User: The target is a RidA family protein from Chlorobiaceae.

Target sequence: MSKKFDVKEQARDILEENLDMEAVIYLGRISEEMEQIFISNPDPSFADVQRIVNEYFTTDGRPAAFIEDWLRTADEHTRSRGLDETERPRAILSDLGVFRFMWFLKERGLTEEQINIVLTGAVQQATGQQGE

Starting antibody Fv, numbered sequentially along each chain: VH: EVQLQESGPSLVKPSQTLSLTCSVTGDSLSYFAWSWIRKFPGNKLEYMGYIWILDLTYYHPSLKSRISITRDTSKNQYYLQLNSVTTEDTATYYCARFPLGYWGQGTSVTVSS VL: DIVLTQSPATLSVTPGDSVSLSCRASQSVSNYLHWYQQKSHESPRLLIKYASTLESGIPSRFSGSGSGTDFTLSINSVETEDFGMYFCQQSNKGPLTFGGGTKLEIK

Computed backbone of the complex, before any changes:
Amino acid sequence: MSKKFDVKEQARDILEENLDMEAVIYLGRISEEMEQIFISNPDPSFADVQRIVNEYFTTDGRPAAFIEDWLRTADEHTRSRGLDETERPRAILSDLGVFRFMWFLKERGLTEEQINIVLTGAVQQATGQQGE
Amino acid sequence: EVQLQESGPSLVKPSQTLSLTCSVTGDSLSYFAWSWIRKFPGNKLEYMGYIWILDLTYYHPSLKSRISITRDTSKNQYYLQLNSVTTEDTATYYCARFPLGYWGQGTSVTVSS
Amino acid sequence: DIVLTQSPATLSVTPGDSVSLSCRASQSVSNYLHWYQQKSHESPRLLIKYASTLESGIPSRFSGSGSGTDFTLSINSVETEDFGMYFCQQSNKGPLTFGGGTKLEIK
């Protein structure tokens, strides 16, 4: 019988139903860019995070105040989760990747529920966590 | 300028679900995290939880079994649902942008028969 | 859970006095300690963030100091609009917690 709830299969179906080839290619670019960031920064410091996040949002035209608020939010989220100081920088970069995917999917007209299914499966698979 | 405004019922019966709405102007819900905080009679404050990117949520452990925070970014609104309320849930409820700074005016909720 | 203990519970002063309010954490919160003011029938207002950084728009008579477990909010020359409740809050570790508050009242 079919699985009762399989986030990866639901995510694939949503993507196939809603995205053309160009959009799929662009998601692949985001994925490749984030992978390269992690390869280049295997044990990132907070300074590495600041540089990477600033580069992204500055290219996206965001003011310094926005970037500071975003970084503060992401940092404090890692503390709410109880992550230690060795875990926090990488977690913030992961959140940047999630934000990039979420924003692109939203621009393509996916609903928040569809985006949540698509991206929650990827986060669960990568971290093994439920978002606490 | 970021502004937050709570709305919802001021009176809820025990065992029912408390449902509140926060309407946000001057900022997009998609960029930041958004929280609910409550103040009990006697001036005790409790950080109930927040919703972040991907609808990732953080809930106070004591509320985890009965709280839900959701959002609708097309309306720029986010919501609190608190199930199975008792008189101990009587409080003023605030919405606020996580982690600091921007608070709504608060809405008083009484749980009573 | 990190418990924040504020003292004194009530502080009665005359306008013009200088005062200090204490917040002690049960374990280190680094500098992730914030101070709020709440007047009757108003929402909390952020005064000091990250132990010592004055929030934009807050009068310079307010200042914060400390790190780790012991924190102080100072008000130099209290004004009549300063009376009300003061809360500390930590954001270093979940669950996020508030202190019990200090009531600043007119003598």
């Amino acid at each position: 019988m079919s699985k009762k709830f399989d986030v990866k299969e639901q995510a694939r179906d949503i993507l196939e139903e809603n995205l053309d080839m160009e959009a799929v290619i662009y998601l692949g670019r985001i994925s490749e860019e984030m992978e390269q960031i992690f390869i280049s920064n295997p044990d990132p410091s907070f300074a590495d995070v600041q540089r990477i996040v600033n580069e992204y949002f500055t290219t996206d035209g965001r003011p310094a105040a926005f970037i500071e608020d975003w970084l503060r939010t992401a940092d404090e989220h890692t503390r709410s989760r109880g992550l230690d100081e060795t875990e926090r920088p990488r977690a913030i970069l992961s959140d940047l990747g999630v934000f990039r995917f979420m924003w692109f999917l939203k621009e393509r007209g996916l609903t928040e529920e569809q985006i949540n299914i698509v991206l929650t499966g990827a986060v669960q698979q990568a971290t093994g966590q439920q978002g606490e | 300028e970021v502004q937050l405004q709570e709305s919802g019922p001021s009176l809820v019966k025990p065992s029912q679900t408390l449902s509140l709405t926060c309407s946000v102007t001057g900022d997009s819900l998609s960029y930041f995290a958004w929280s609910w905080i409550r103040k009990f009679p006697g001036n005790k404050l409790e950080y109930m939880g927040y919703i972040w990117i991907l609808d990732l949520t953080y809930y106070h452990p004591s509320l985890k079994s009965r709280i839900s925070i959701t959002r609708d970014t097309s309306k720029n609104q986010y919501y609190l649902q608190l199930n199975s309320v008792t008189t101990e849930d009587t409080a003023t409820y605030y919405c606020a942008r996580f982690p600091l700074g921007y608070w709504g005016q608060g809405t008083s909720v009484t749980v009573s028969s | 859970d990190i418990v924040l203990t504020q003292s004194p519970a009530t502080l009665s002063v005359t306008p013009g006095d200088s005062v200090s309010l204490s917040c002690r954490a049960s374990q280190s919160v680094s500098n992730y300690l914030h101070w709020y003011q709440q007047k009757s029938h108003e929402s909390p207002r952020l005064l000091i963030k990250y132990a010592s950084t004055l929030e934009s728009g807050i009068p310079s008579r307010f200042s914060g100091s400390g790190s780790g477990t012991d924190f102080t909010l100072s008000i130099n020359s209290v004004e009549t609009e300063d009376f009300g409740m003061y809360f500390c809050q930590q954001s270093n570790k979940g669950p996020l917690t508030f202190g019990g508050g200090t009531k600043l009242e007119i003598k």

Model: All structures and binding effects discussed here are predicted by computation rather than measured in a laboratory.

User: What does light Y32H do?

Model: It is predicted to destabilize the complex. In CDR-L1, the tyrosine hydrogen-bonds to target D75 and R79 and rests against E76 and R79. Histidine is shorter and may not span that charged patch, but the variant has no reliable pose to confirm this. The starting design remains the current lead.

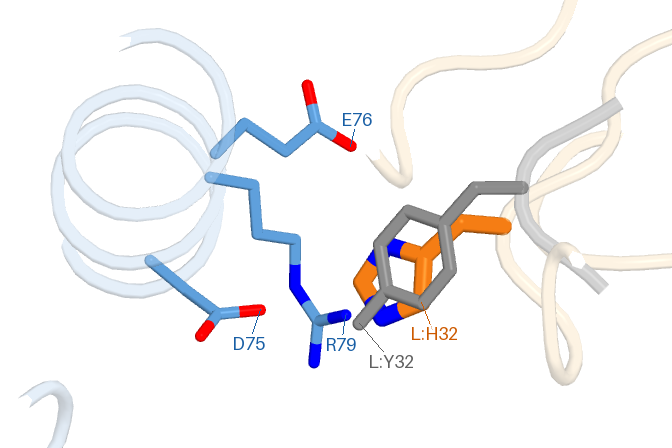
Light Y32H near target D75, E76 and R79, with the old side chain in gray, the new one in orange and target residues in blue. Dashes in these pictures mark polar contacts in a single prediction; the description keeps to bonds found in a majority of the models.

User: And light G94L?

Model: The prediction is a strongly destabilized complex. This CDR-L3 glycine makes a backbone-to-backbone hydrogen bond with target R79. Such a close approach may leave no room for leucine, or may need glycine's flexibility, though the new pose is too uncertain to tell. G94 stays.

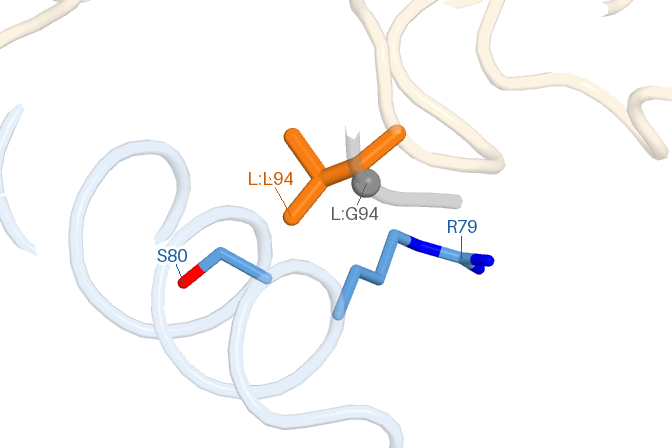
Light G94L beside target R79 and S80.

User: What about heavy S30L + W52Y?

Model: Together they are predicted to stabilize the complex. In CDR-H1, S30 only grazes the target, whereas leucine packs against M102 and K106. In CDR-H2, tyrosine keeps the tryptophan's contacts with target T73 and H77, gives up W70, and reaches D95 with a hydrogen bond. Nearby, heavy F98 gains a backbone hydrogen bond to target T73, while heavy P99 loses touch with E76.

Added nonpolar packing and a well-placed hydroxyl are both plausible causes, and their shares cannot be separated. This variant becomes the current lead.

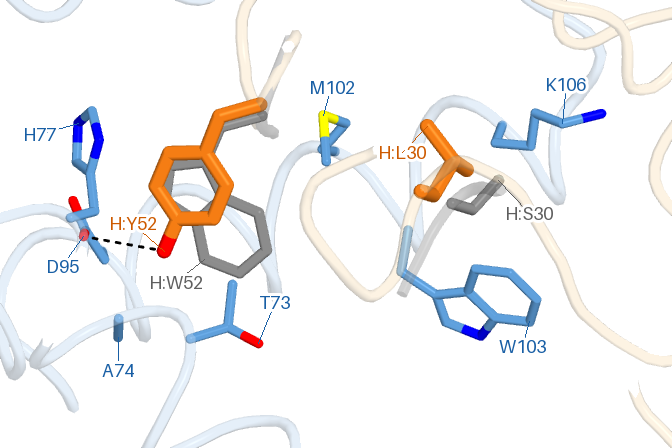
Heavy S30L + W52Y among target T73, H77, D95, M102 and K106.

User: How does heavy F32V fare?

Model: It is predicted to destabilize the complex sharply. The CDR-H1 phenylalanine lies against target F66, D69 and W70. A small, branched valine probably cannot fill that largely aromatic site, although no dependable pose emerges for it. The current lead keeps F32.

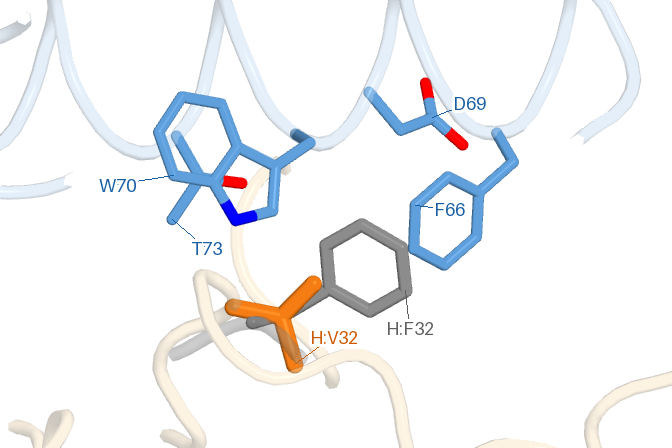
Heavy F32V laid onto the earlier design's pose, with target F66, D69, W70 and T73.

User: What happens with heavy L30S + Y52F + I53F?

Model: The combination is predicted to destabilize the complex. The pose shifts, and all three positions change partners. Heavy 30 trades packing on target M102 and K106 for a hydrogen bond to the Q125 backbone. Heavy 52 leaves target T73, H77 and D95 for L27, G28 and S31, while heavy 53 leaves D95, V98 and M102 for L15 and A122.

Losing the leucine, losing the hydroxyl or adding a rigid ring could each unseat these loops. None of the mutations is kept.

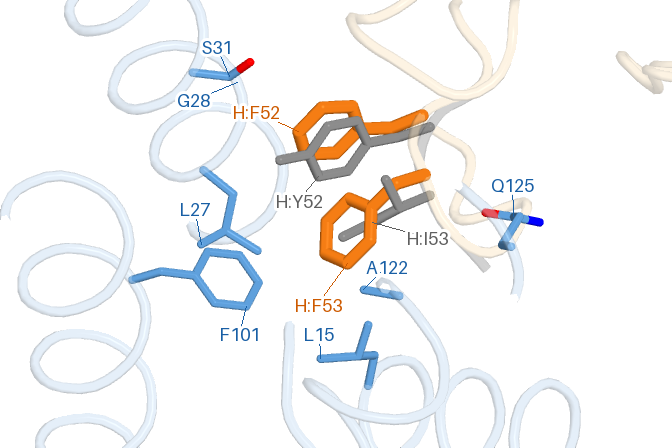
Heavy Y52F + I53F, with the old binder laid onto the new pose, near target L15, L27, G28, S31 and A122.

User: And light S91A?

Model: Predicted stability is essentially unchanged. The CDR-L3 serine hydrogen-bonds to target E76 and packs against it, while alanine keeps only the packing. Light H34 picks up a hydrogen bond to E76, which may make up for the missing hydroxyl. The current lead retains serine.

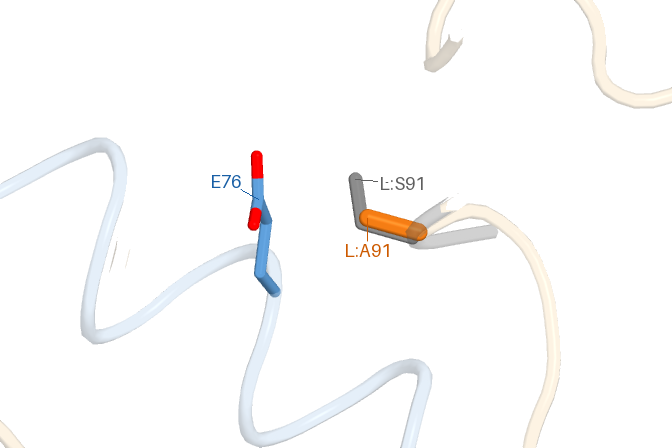
Light S91A next to target E76.

User: What does heavy I53M do?

Model: This mutation is predicted to stabilize the complex. Isoleucine in CDR-H2 packs against target D95, V98 and M102, and methionine holds those contacts while extending to F99. Its longer, unbranched side chain probably follows this mostly hydrophobic helix face more closely. M53 joins L30 and Y52 in the current lead.

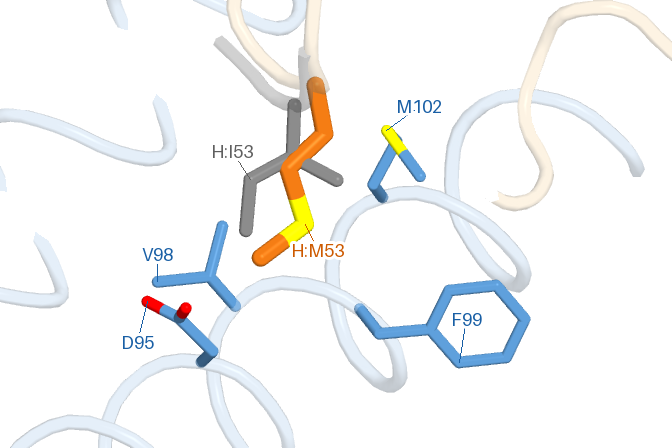
Heavy I53M with target D95, V98, F99 and M102.

User: What about heavy P99L + G101R with light Y32E?

Model: A large destabilization is predicted. In CDR-H3, leucine packs on target R72 as proline does, and arginine adds a salt bridge to D69 where glycine has no steady contact. Light E32 forms a salt bridge with target R79, but loses the tyrosine's hydrogen bond to D75 and sets a negative charge beside that aspartate. Light S91 also loses its hydrogen bond to E76.

Charge repulsion, or a CDR-H3 disturbed by replacing proline and glycine, may outweigh the new salt bridges. The current lead is unchanged.

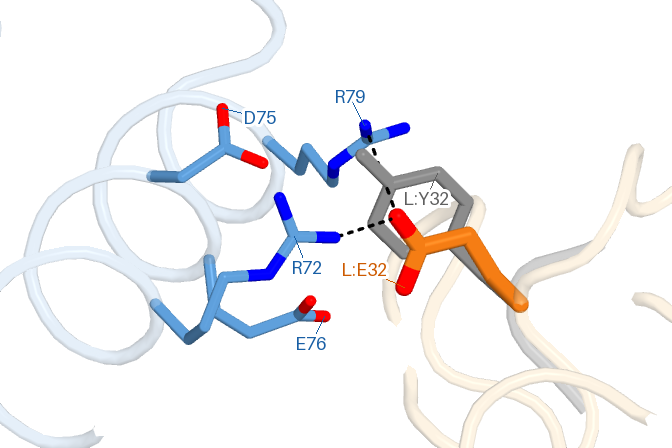
Light Y32E near target R72, D75, E76 and R79.

User: And heavy Y31M with light Y32E + L96I?

Model: The complex is predicted to be about as stable as before, but in a different pose. Heavy Y31 hydrogen-bonds to target R62 and packs on F66, F99 and W103, whereas M31 makes a backbone hydrogen bond to target S31. Light 32 leaves the patch around target R79 for a salt bridge with R29. Light 96 goes from skimming target S80 to packing on M21.

Because the antibody sits elsewhere, this says little about how these residues suit the original site. The mutations are not carried forward.

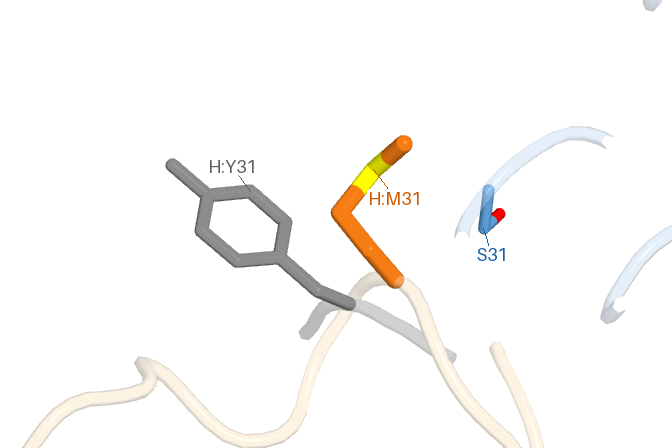
Heavy Y31M near target S31, with the old binder laid onto the new pose.

User: How does heavy F32L fare?

Model: Leucine is predicted to destabilize the complex, though less severely than valine. It still packs on target D69 and W70 but no longer reaches F66. The order of phenylalanine, then leucine, then valine suggests that this site rewards a large side chain, and perhaps the ring itself. F32 stays.

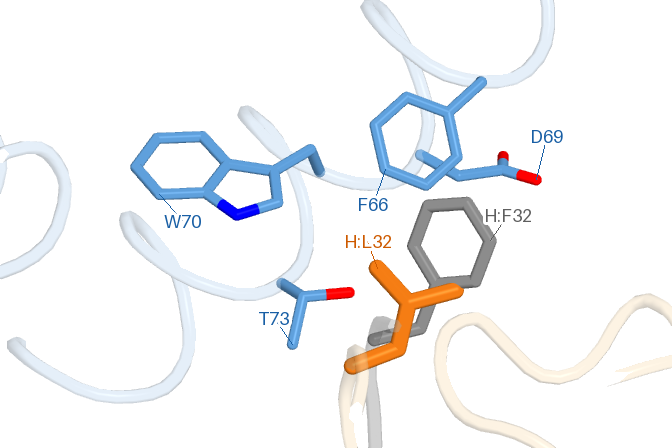
Heavy F32L with target F66, D69, W70 and T73.

User: What happens with heavy Y52H + Y58N?

Model: These CDR-H2 mutations are predicted to destabilize the complex greatly. Histidine keeps target H77 but loses T73 and the hydrogen bond to D95. Asparagine replaces the tyrosine's packing on target S80 with a hydrogen bond to its backbone. The pose shifts, and contacts of heavy L30, Y31 and Y50 are lost too. The larger rings may brace the whole heavy chain, though neither mutation can be blamed alone. Both tyrosines remain.

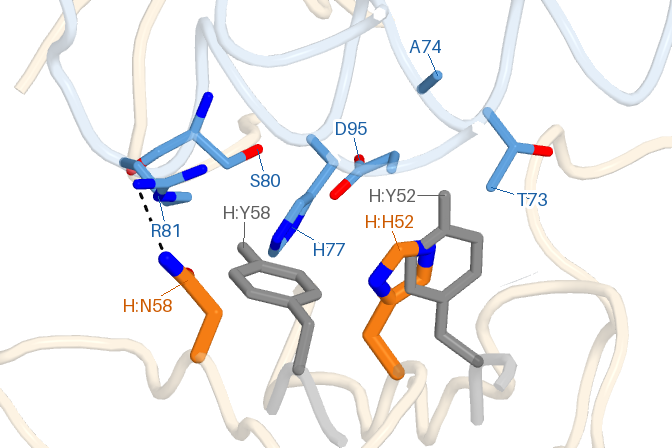
Heavy Y52H + Y58N near target T73, H77, S80 and D95.

User: What about heavy F98S + P99L?

Model: The pair is predicted to be strongly destabilizing. Heavy F98 packs on target T73 and E76 and bonds to T73 through its backbone, while heavy P99 rests on R72. The variant cannot be placed with confidence, so contacts offer no explanation. Both variants containing P99L fare badly, hinting that proline shapes CDR-H3, but neither isolates it. The current lead stands.

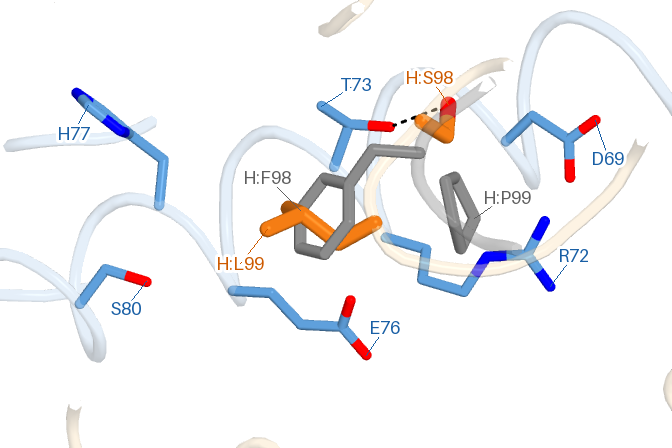
Heavy F98S + P99L with target D69, R72, T73 and E76.

User: And heavy F32V + F98S?

Model: Here the prediction is a heavily destabilized complex. With both rings gone, the two positions merely brush target T73. Their packing on F66, D69, W70 and E76 disappears, the pose shifts, and heavy Y31 loses target W103. Since F32V is very damaging alone, this reveals little about F98S. Neither is adopted.

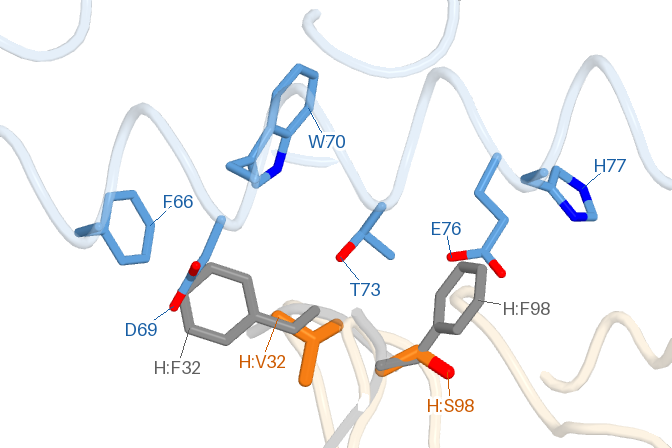
Heavy F32V + F98S among target F66, D69, W70, T73 and E76.

User: What does heavy S28Y + Y31M + F98S do?

Model: It is predicted to stabilize the complex. In CDR-H1, S28 has no steady contact, while tyrosine packs on target W103 and K106. M31 gives up target R62 but keeps F66, F99 and W103. S98 loses the ring's packing yet retains the backbone hydrogen bond to target T73. Heavy L30 and framework R71 also gain packing on target E112.

The added tyrosine plausibly offsets the losses, but no variant tests it alone. F98S is evidently tolerated in this setting, with heavy F32 and P99 intact. This variant becomes the current lead.

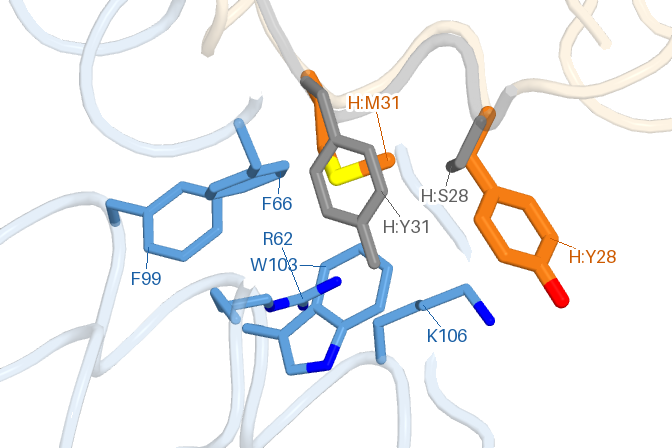
Heavy S28Y + Y31M near target R62, F66, F99, W103 and K106.

User: Which design is best overall?

Model: That one, carrying heavy S28Y + S30L + Y31M + W52Y + I53M + F98S and the original light chain. Its modelled interface is confident, and the complex is predicted to be far more stable than the starting one.

Final sequence: VH: EVQLQESGPSLVKPSQTLSLTCSVTGDYLLMFAWSWIRKFPGNKLEYMGYIYMLDLTYYHPSLKSRISITRDTSKNQYYLQLNSVTTEDTATYYCARSPLGYWGQGTSVTVSS VL: DIVLTQSPATLSVTPGDSVSLSCRASQSVSNYLHWYQQKSHESPRLLIKYASTLESGIPSRFSGSGSGTDFTLSINSVETEDFGMYFCQQSNKGPLTFGGGTKLEIK

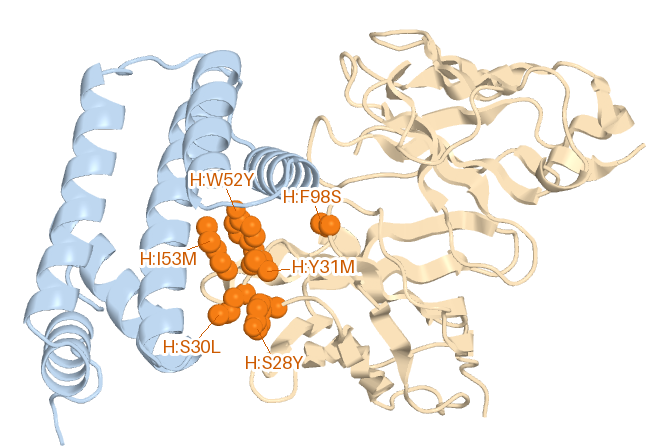
The whole final complex, with the target in pale blue, the binder in pale orange and side chains that differ from the start as orange spheres.

User: What does this target want from a binder?

Model: The predictions favor broad packing on the helical surface formed by target F66, W70, V98, F99, M102, W103 and K106. Heavy 32 is best as phenylalanine and heavy 53 as a flexible methionine, with Y28, L30 and M31 extending the coverage. Heavy Y52 supplies a ring for target H77 and a hydroxyl for D95, while heavy Y50 and Y58 cover S80.

Along the charged helix, the favored design pairs heavy R97 with target D69, heavy P99 with R72, and light Y32 and G94 with R79. Heavy 98 can be small when its neighbors hold, and light 91 accepts serine or alanine.

The predictions argue against shrinking heavy 32, placing histidine at light 32 or adding leucine at light 94. Combinations that replace heavy Y52 or P99 also fare poorly, and new salt bridges do not guarantee a gain, particularly when an acidic side chain lands beside target D75.